# Fitting a Nanobody to a Bacterial Avidin, Residue by Residue

The target is an avidin/streptavidin protein from Shewanella denitrificans; the binder is a nanobody, and each chain is numbered sequentially.

Target sequence: MAMAQELTAMSAWVNQDGSTLYINSINAQGELTGSYINRAAGFACQNSPYPVNGWVFGTAISFSTKWLNSVESCNSITSWSGFYINTGGQGKISTLWQLVVNGSSSPSQILKGQDVFSQTSA

Starting nanobody: QVQLVESGGGLVQAGGSLTLSCVASGRTSSIGSMGWFRQAPGKEREFVAAIRLSNGKLNYADSVKGRFTISRDDAKNTVYLQMNSLKPEETAVYYCAALLPVLSDWTPENVEYWGQGTQVTVSS

The two are predicted to dock like this:
């Protein structure tokens, strides 16, 4: 098959800011595990892995990280919701994300943005 | 929901020293870094110094390195700016500022909480 039709485990994805999503496993129920390394300029919690959990349903994908590891805490959670496509042999995951800092009390305090991930060699 | 209150400003001779304090109160869990900006008359606010509360990492503007020291007292939710060898051009209103935990870039646009400011005047 020249083109993939679905997301696969043991894969790596780099976004527009150089941040990397590693998808380690996707089970029969679509539960995703992995890790995320942030490299986005202007954000903290960079250059070390944070745990990722989420879901895959066909081309639909969601995943989240709690920004807590042995290196740094950013006292927040990011969730990405998006979709996988393959165009000309290039896999991409296009997402919208929301980030909530612990102690938020209004939806207007939720940070948001877009990340587009391109598949790379793991 | 976070209040930042500065103190310690005043009049000092060139070459002198001052210590500024900033006390944070309220929902302090939403603060990732605390620091200082200053604004001289007719100029834009400029970054001075900051400390990352999770790991103690320090950040200084080049113009103040070696003369200013930022420190903290976690028990009091307070940061201090020790200003030594002050120059007349450092006359400004000094503002305490705080960023959300997720941000690390010290621009005025990224500041979530501002203090009301304290005047520092350095006489020649």
């Amino acid at each position: 098959m020249a083109m993939a039709q679905e997301l696969t485990a043991m894969s790596a994805w780099v976004n527009q800011d150089g941040s990397t999503l590693y998808i380690n496993s996707i089970n029969a129920q679509g539960e995703l595990t992995g890790s995320y390394i942030n490299r986005a300029a202007g954000f903290a919690c960079q250059n070390s892995p944070y745990p990722v959990n989420g879901w895959v349903f066909g081309t639909a994908i969601s995943f989240s990280t709690k920004w807590l590891n042995s290196v740094e805490s950013c006292n927040s959670i990011t969730s990405w919701s998006g979709f996988y496509i393959n165009t000309g042999g290039q896999g991409k995951i296009s997402t919208l994300w929301q980030l909530v800092v612990n102690g938020s009390s209004s939806p207007s305090q939720i940070l948001k943005g877009q990340d587009v991930f391109s598949q790379t060699s793991a | 929901q976070v209040q930042l209150v500065e103190s310690g400003g005043g009049l000092v001779q060139a070459g002198g020293s001052l210590t500024l304090s900033c006390v944070a109160s309220g929902r302090t869990s939403s603060i990732g870094s605390m620091g200082w900006f200053r604004q001289a008359p007719g100029k834009e606010r400029e970054f001075v110094a900051a400390i990352r509360l999770s790991n103690g990492k320090l950040n200084y503007a080049d113009s103040v390195k070696g003369r200013f020291t930022i420190s903290r007292d976690d028990a009091k939710n307070t940061v201090y700016l020790q200003m030594n060898s002050l120059k007349p051009e450092e006359t400004a209103v000094y503002y305490c500022a705080a960023l959300l935990p997720v941000l690390s870039d010290w621009t005025p646009e990224n500041v979530e909480y501002w203090g009301q400011g304290t005047q520092v005047t350095v006489s020649s």

Every structure and every verdict on binding below is computed by structure prediction; none has been measured.

## CDR3 and CDR1 against Phe43 and Asn75

How would Val102→Ile/Ser104→Asp, both in CDR3, change the interaction with the target? In the starting design, Val102 packs against target Phe43 and Leu99 and pairs backbone to backbone with Ala44. Ser104 pairs the same way with Gly42, and its side chain hydrogen-bonds to the backbone of Gly42 and Phe43.

Prediction: it likely wouldn't change it, so the starting design remains the running best. Ile102 adds contacts with Trp67 and Cys74, while Asp104 keeps its backbone pairing but loses the side-chain hydrogen bonds. The gain and the loss may roughly cancel.

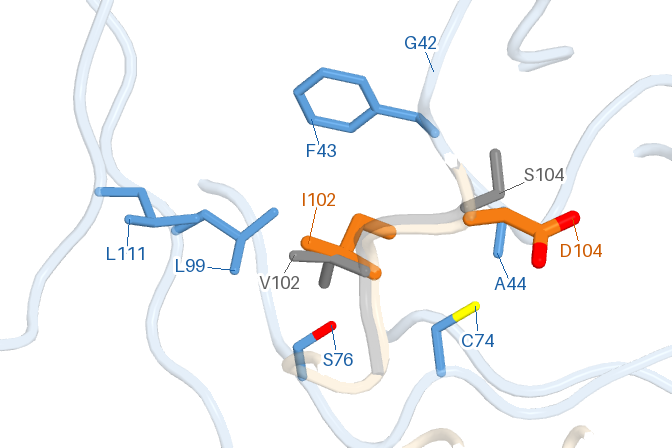
Val102→Ile and Ser104→Asp near target Gly42, Phe43, Ala44 and Leu99, with the old side chains gray, the new ones orange and the target's residues blue. Dashes in these pictures mark polar contacts in a single prediction; the text counts only contacts that most of the models share.

Does the Ser29→Asn/Leu103→Gln variant represent an improvement in binding to the target? Ser29, in CDR1, hydrogen-bonds through its backbone to target Asn75. Leu103, in CDR3, packs on Phe43.

Prediction: no; binding is neither better nor worse, and the running best stands. Asn29 keeps the backbone bond and adds contact with Asn102. Gln103 leaves Phe43 and only grazes Gly42 and Ala44, plausibly because a polar side chain suits that aromatic surface less well. Arg27 also loses a hydrogen bond to the backbone of Gly103.

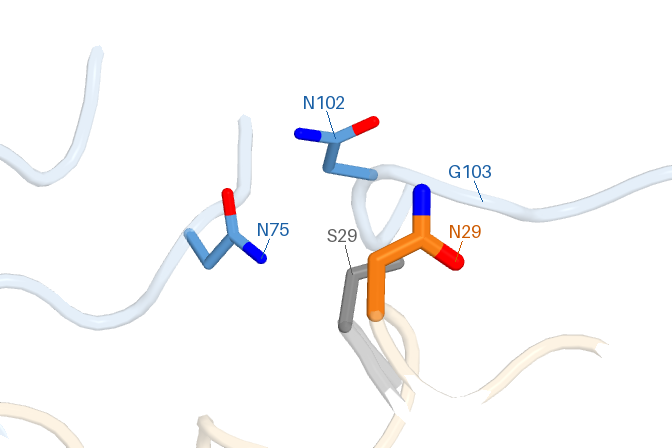
Ser29→Asn near target Asn75, Asn102 and Gly103.

If it isn't too much trouble, could you say whether Val102→His/Leu103→Trp is likely to hurt the interaction? These CDR3 neighbors both rest on target Phe43; Val102 also touches Leu99 and pairs with the backbone of Ala44.

Prediction: no, it should actually help, and both replacements carry forward into a new running best. His102 keeps all of Val102's contacts. Trp103 covers Gly42 as well as Phe43, and its broad aromatic surface may account for part of the gain. Elsewhere, Arg52 gains a hydrogen bond to the backbone of Ser73 and Asp105 pairs with the backbone of Gly42, though Arg27 again loses its bond to Gly103. The two replacements were not separated.

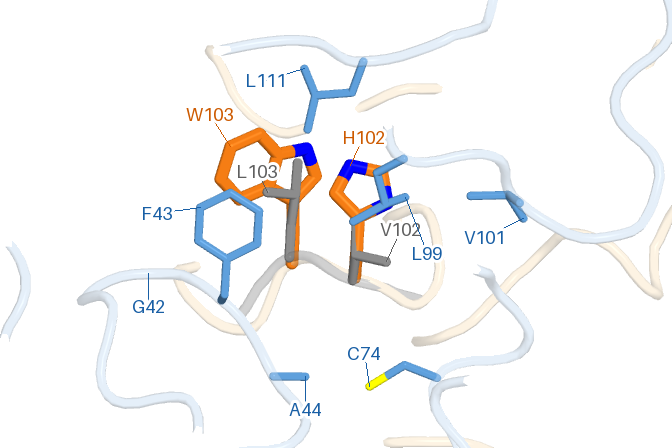
Val102→His and Leu103→Trp near target Gly42, Phe43, Ala44 and Leu99.

## CDR2 by Glu72, and CDR3 beside it

How would Arg52→Tyr/Ser104→Phe change the interaction? Arg52, in CDR2, forms a salt bridge with target Glu72 and bonds to the backbone of Ser73. Ser104 holds Gly42 and Phe43 by hydrogen bonds and rests on Ala44.

Prediction: it would weaken it drastically, and the running best stays. The model finds no binding pose it trusts, so new contacts cannot be read. Tyrosine lacks the positive charge that pairs with Glu72, which may contribute, as may the bulk of Phe104.

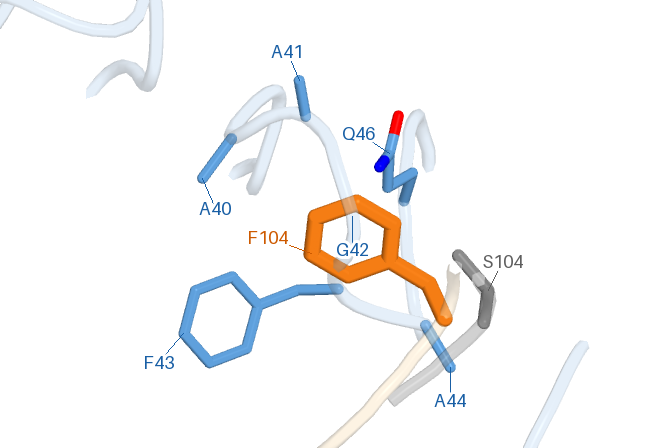
Ser104→Phe, laid onto the earlier design's pose, near target Gly42, Phe43 and Ala44.

Does the Ser30→Thr/Arg52→Ala/Ser54→Phe variant represent an improvement? In CDR1, Ser30 has only light contact with target Val101 and Asn102. In CDR2, Arg52 bridges to Glu72, while Ser54 lightly touches Ser73.

Prediction: no, a severe regression; the running best is kept. No dependable docked arrangement emerges. Alanine cannot form the salt bridge with Glu72, a likely contributor, but the effects of Thr30 and Phe54 are not isolated.

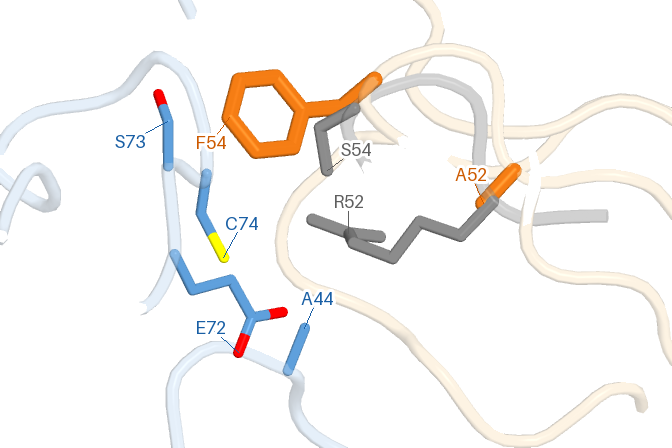
Arg52→Ala and Ser54→Phe near target Glu72, Ser73 and Cys74.

Could you say whether Pro101→Phe/His102→Trp is likely to hurt the interaction? Pro101, in CDR3, packs on target Cys74, Asn75 and Val101. Next to it, His102 sits on Phe43 and Leu99 and pairs with the backbone of Ala44.

Prediction: yes, it likely hurts it badly, and neither replacement is kept. The modelled complex loses its defined pose. Two much larger side chains side by side may crowd a close-fitting stretch, though which one matters more is unknown.

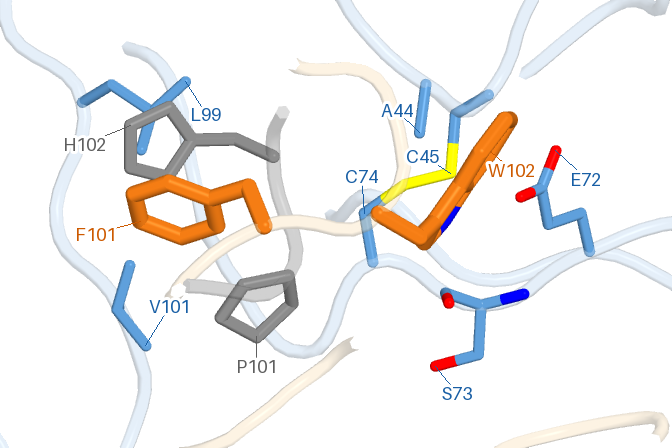
Pro101→Phe and His102→Trp, laid onto the earlier design's pose, near target Cys74, Leu99 and Val101.

How would Arg27→Val/Ser104→Tyr/Asp105→Phe change the interaction? In the running best, Arg27 of CDR1 makes only slight contact with target Gly103 and Ser105. Ser104 and Asp105, in CDR3, both pair with the backbone of Gly42.

Prediction: it would weaken it greatly, leaving the running best in place. No pose is reliable enough to interpret. Two bulky aromatics replace small or charged residues beside Gly42, and crowding there is a plausible cause.

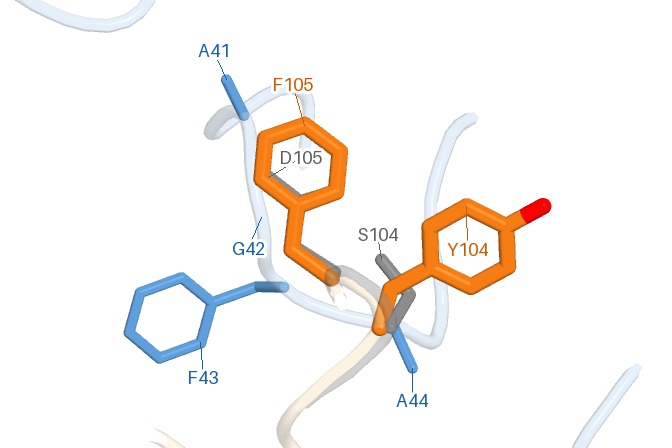
Ser104→Tyr and Asp105→Phe near target Gly42, Phe43 and Ala44.

Does the Arg52→Leu/His102→Leu variant represent an improvement? Arg52 makes the salt bridge with target Glu72, and His102 packs on Phe43 and Leu99 while pairing with Ala44.

Prediction: no, a large regression, so both original residues stay. The predicted docking falls apart. Leucine has no charge to offer Glu72, which fits the loss, but the contribution of Leu102 remains open.

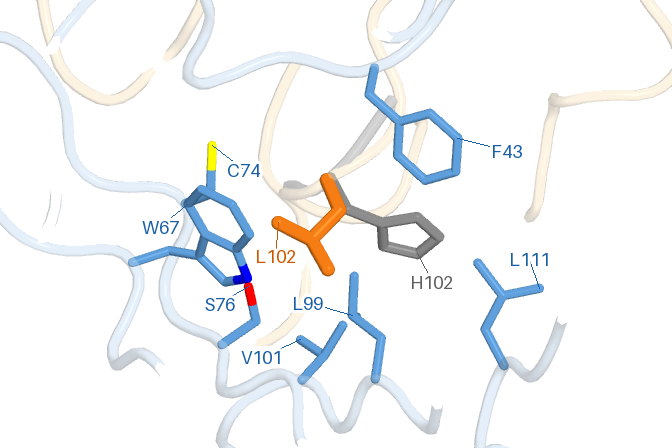
His102→Leu, laid onto the earlier design's pose, near target Phe43, Trp67, Leu99 and Leu111.

Is Ser54→Thr/Asn55→Val/Leu100→Val likely to hurt the interaction with the target? Ser54 and Asn55, in CDR2, lightly touch target Ser73 and Glu72 respectively. Leu100, early in CDR3, just reaches Val101.

Prediction: yes, it likely hurts it, though the complex keeps a readable pose; the running best is unchanged. Thr54 hydrogen-bonds to Glu72 and Val55 packs there, yet Arg52 loses its bond to Ser73, Trp103 leaves Gly42 and Asp105 loses its backbone pairing. The new local contacts may not repay those losses.

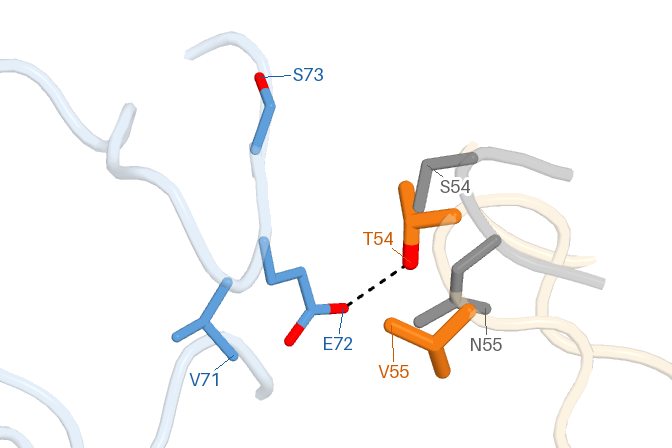
Ser54→Thr and Asn55→Val near target Val71, Glu72 and Ser73.

## CDR1 and the length of CDR3

How would Ser30→Gln/Ser104→Asp change the interaction? Ser30 has slight contact with target Val101 and Asn102. Ser104 pairs with Gly42 and bonds through its side chain to the backbone of Gly42 and Phe43.

Prediction: it likely wouldn't change it, and the running best stands. Gln30 now packs on Gly103. Asp104 again keeps the backbone pairing and its contact with Ala44 while losing the side-chain bonds, so a modest trade is a reasonable reading.

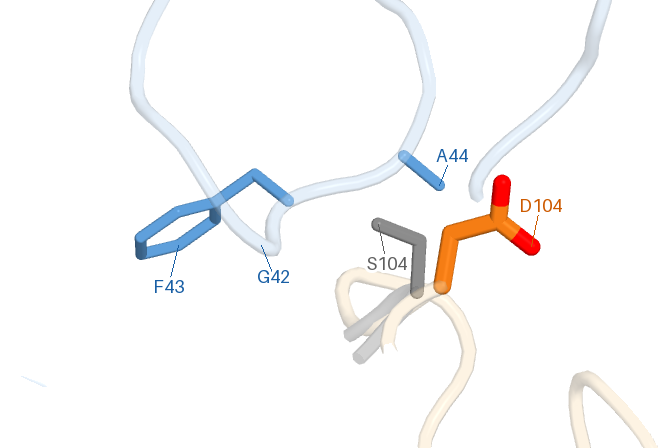
Ser104→Asp near target Gly42, Phe43 and Ala44.

Does the His102→Tyr/Ser104→Pro/Asp105→Gln variant represent an improvement? All three positions pair through their backbones with the target: His102 with Ala44, and Ser104 and Asp105 with Gly42.

Prediction: no, a steep regression, and nothing is carried forward. The model cannot place the binder with confidence. Proline lacks the backbone N–H that ordinary residues can use for hydrogen bonding, so Pro104 may disturb this pairing; the other two replacements could also contribute.

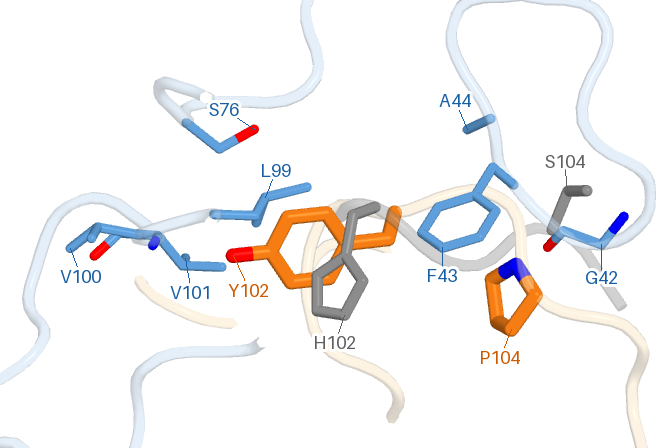
His102→Tyr and Ser104→Pro, laid onto the earlier design's pose, near target Gly42, Phe43, Ala44 and Leu99.

Could you say whether Ser29→Arg/Leu100→Ile/Pro101→Leu is likely to hurt the interaction? Ser29 bonds through its backbone to target Asn75, Leu100 scarcely meets Val101, and Pro101 packs on Cys74, Asn75 and Val101.

Prediction: yes, it likely hurts it severely, so the running best remains. Confidence in the docked pose disappears. Arg29 and Leu101 are both larger than what they replace and lie near Asn75, so crowding is possible, but the contacts cannot confirm it.

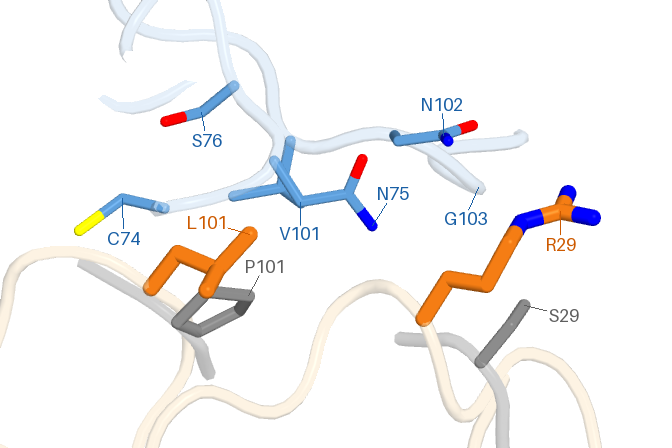
Ser29→Arg and Pro101→Leu near target Cys74, Asn75 and Val101.

How would Leu100→Thr/His102→Leu/Ser104→Leu change the interaction? Leu100 makes slight contact with target Val101, His102 packs on Phe43 and Leu99, and Ser104 hydrogen-bonds to Gly42 and Phe43.

Prediction: it would weaken it profoundly, with no change to the running best. No trustworthy interface remains. Leu104 cannot replace the serine's polar side-chain bonds, one possible factor among three replacements.

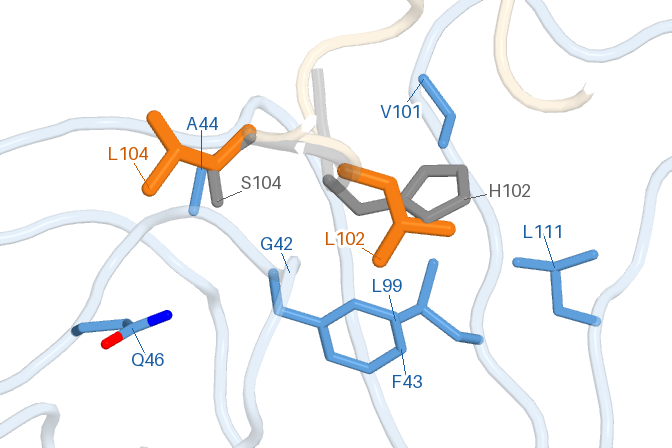
His102→Leu and Ser104→Leu near target Gly42, Phe43, Leu99 and Leu111.

Does the Leu100→Phe/His102→Val/Ser104→Asn variant represent an improvement? The old contacts are those just described: Leu100 weakly at target Val101, His102 on Phe43 and Leu99, Ser104 at Gly42 and Phe43.

Prediction: yes, a large improvement, and all three replacements join the running best, with Val102 returning to its starting identity. Phe100 packs on Val101 and Gln109, and unchanged Tyr113 gains a hydrogen bond to Gln109. Val102 keeps Leu99 and the Ala44 pairing; Asn104 keeps its pairing with Gly42. Ser30 reaches Gly103, and Trp103 shifts from Gly42 toward Leu111. Phe100's larger aromatic surface probably helps, but its share is not isolated.

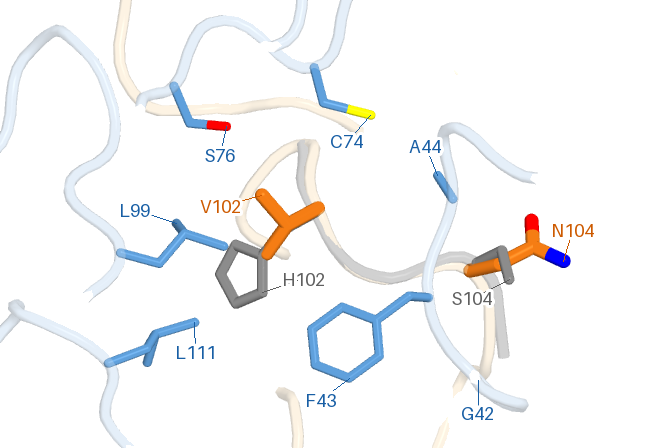
His102→Val and Ser104→Asn near target Gly42, Phe43, Ala44 and Leu99.

Is Arg27→Ile/Val102→Phe likely to hurt the interaction? Arg27 now hydrogen-bonds to the backbone of target Ser104 and packs on Ser105. Val102 packs on Leu99 and pairs with Ala44.

Prediction: no, it should actually help, and both replacements are carried forward. Ile27 gives up the polar contacts and packs on Gly103. Phe102 keeps the Ala44 pairing and spreads over Phe43, Leu99 and Leu111, so added nonpolar contact is a plausible source of the gain.

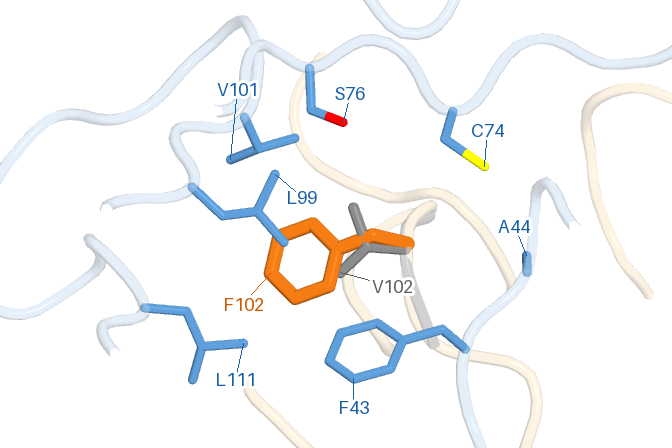
Val102→Phe near target Phe43, Ala44, Leu99 and Leu111.

## The two ends of CDR3, and CDR1 again

How would Phe100→Pro/Tyr113→Ile change the interaction? Phe100 packs on target Val101 and Gln109, and Tyr113, at the far end of CDR3, hydrogen-bonds to Gln109.

Prediction: it would weaken it greatly, and the running best is retained. Neither new residue holds a steady contact. Phe102 gains Val101 and Trp103 gains Gly42, but Trp103 loses Leu111 and Ser30 loses Gly103. Isoleucine's side chain cannot hydrogen-bond, and proline has less surface than phenylalanine; both may matter.

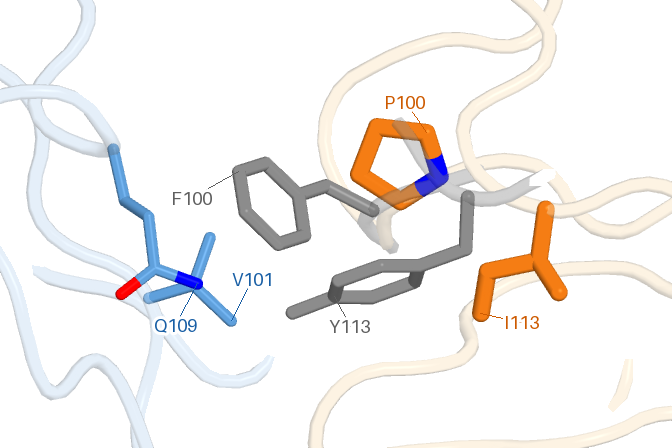
Phe100→Pro and Tyr113→Ile near target Val101 and Gln109.

Does the Ile27→Leu/Phe100→Leu/Trp103→Ile variant represent an improvement? Ile27 packs on target Gly103, Phe100 on Val101 and Gln109, and Trp103 on Phe43 and Leu111.

Prediction: no, a major regression; all three original residues stay. Leu27 still meets Gly103, but Leu100 has no lasting contact and Ile103 keeps only Phe43. Tyr113 loses Gln109 too, despite new contacts from Phe102 to Trp67 and Cys74. Losing two aromatic surfaces is a likely contributor.

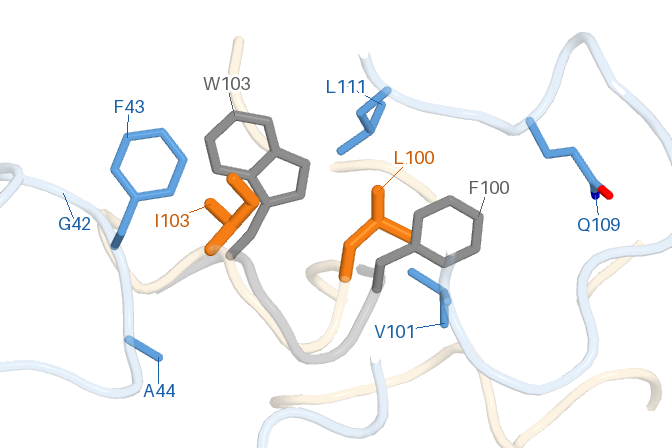
Phe100→Leu and Trp103→Ile near target Phe43, Val101, Gln109 and Leu111.

The overall best is therefore the design carrying Arg27→Ile, Leu100→Phe, Val102→Phe, Leu103→Trp and Ser104→Asn, predicted to bind far better than the start.

Final nanobody: QVQLVESGGGLVQAGGSLTLSCVASGITSSIGSMGWFRQAPGKEREFVAAIRLSNGKLNYADSVKGRFTISRDDAKNTVYLQMNSLKPEETAVYYCAALFPFWNDWTPENVEYWGQGTQVTVSS

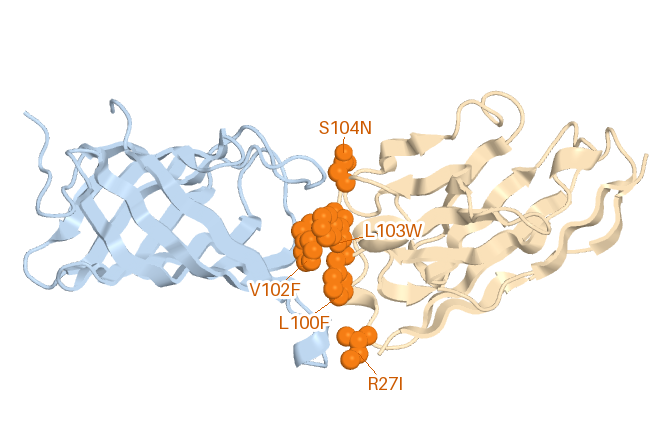
The whole final complex, with the target pale blue, the binder pale orange and the side chains that differ from the start as orange spheres.

## What this target wants from a binder

The predictions favor a CDR3 that lays nonpolar surface over target Phe43, Leu99, Val101 and Leu111. Phe100, Phe102 and Trp103 do this in the final design. Aromaticity alone is no guarantee: variants with Trp or Tyr at 102 fail, though always alongside other replacements. Leu102 also appears only in failures, while Val and Ile are tolerated.

Position 104 favors a small polar residue that preserves backbone pairing with Gly42. Asn belongs to the best design and Asp is neutral in two combinations; Phe, Tyr, Leu and Pro appear only in severe losses. Keeping Asp105 and Pro101 is the safer choice, since every variant replacing either fares far worse.

In CDR2, Arg52 suits the negative charge of Glu72, and every variant that removes it collapses. In CDR1, Ser29 contributes through its backbone, and Ile27 can pack on Gly103. At the end of CDR3, Tyr113 is worth keeping for its hydrogen bond to Gln109.

Every variant changes at least two positions, so these are preferences drawn from combinations, not proven effects of single residues.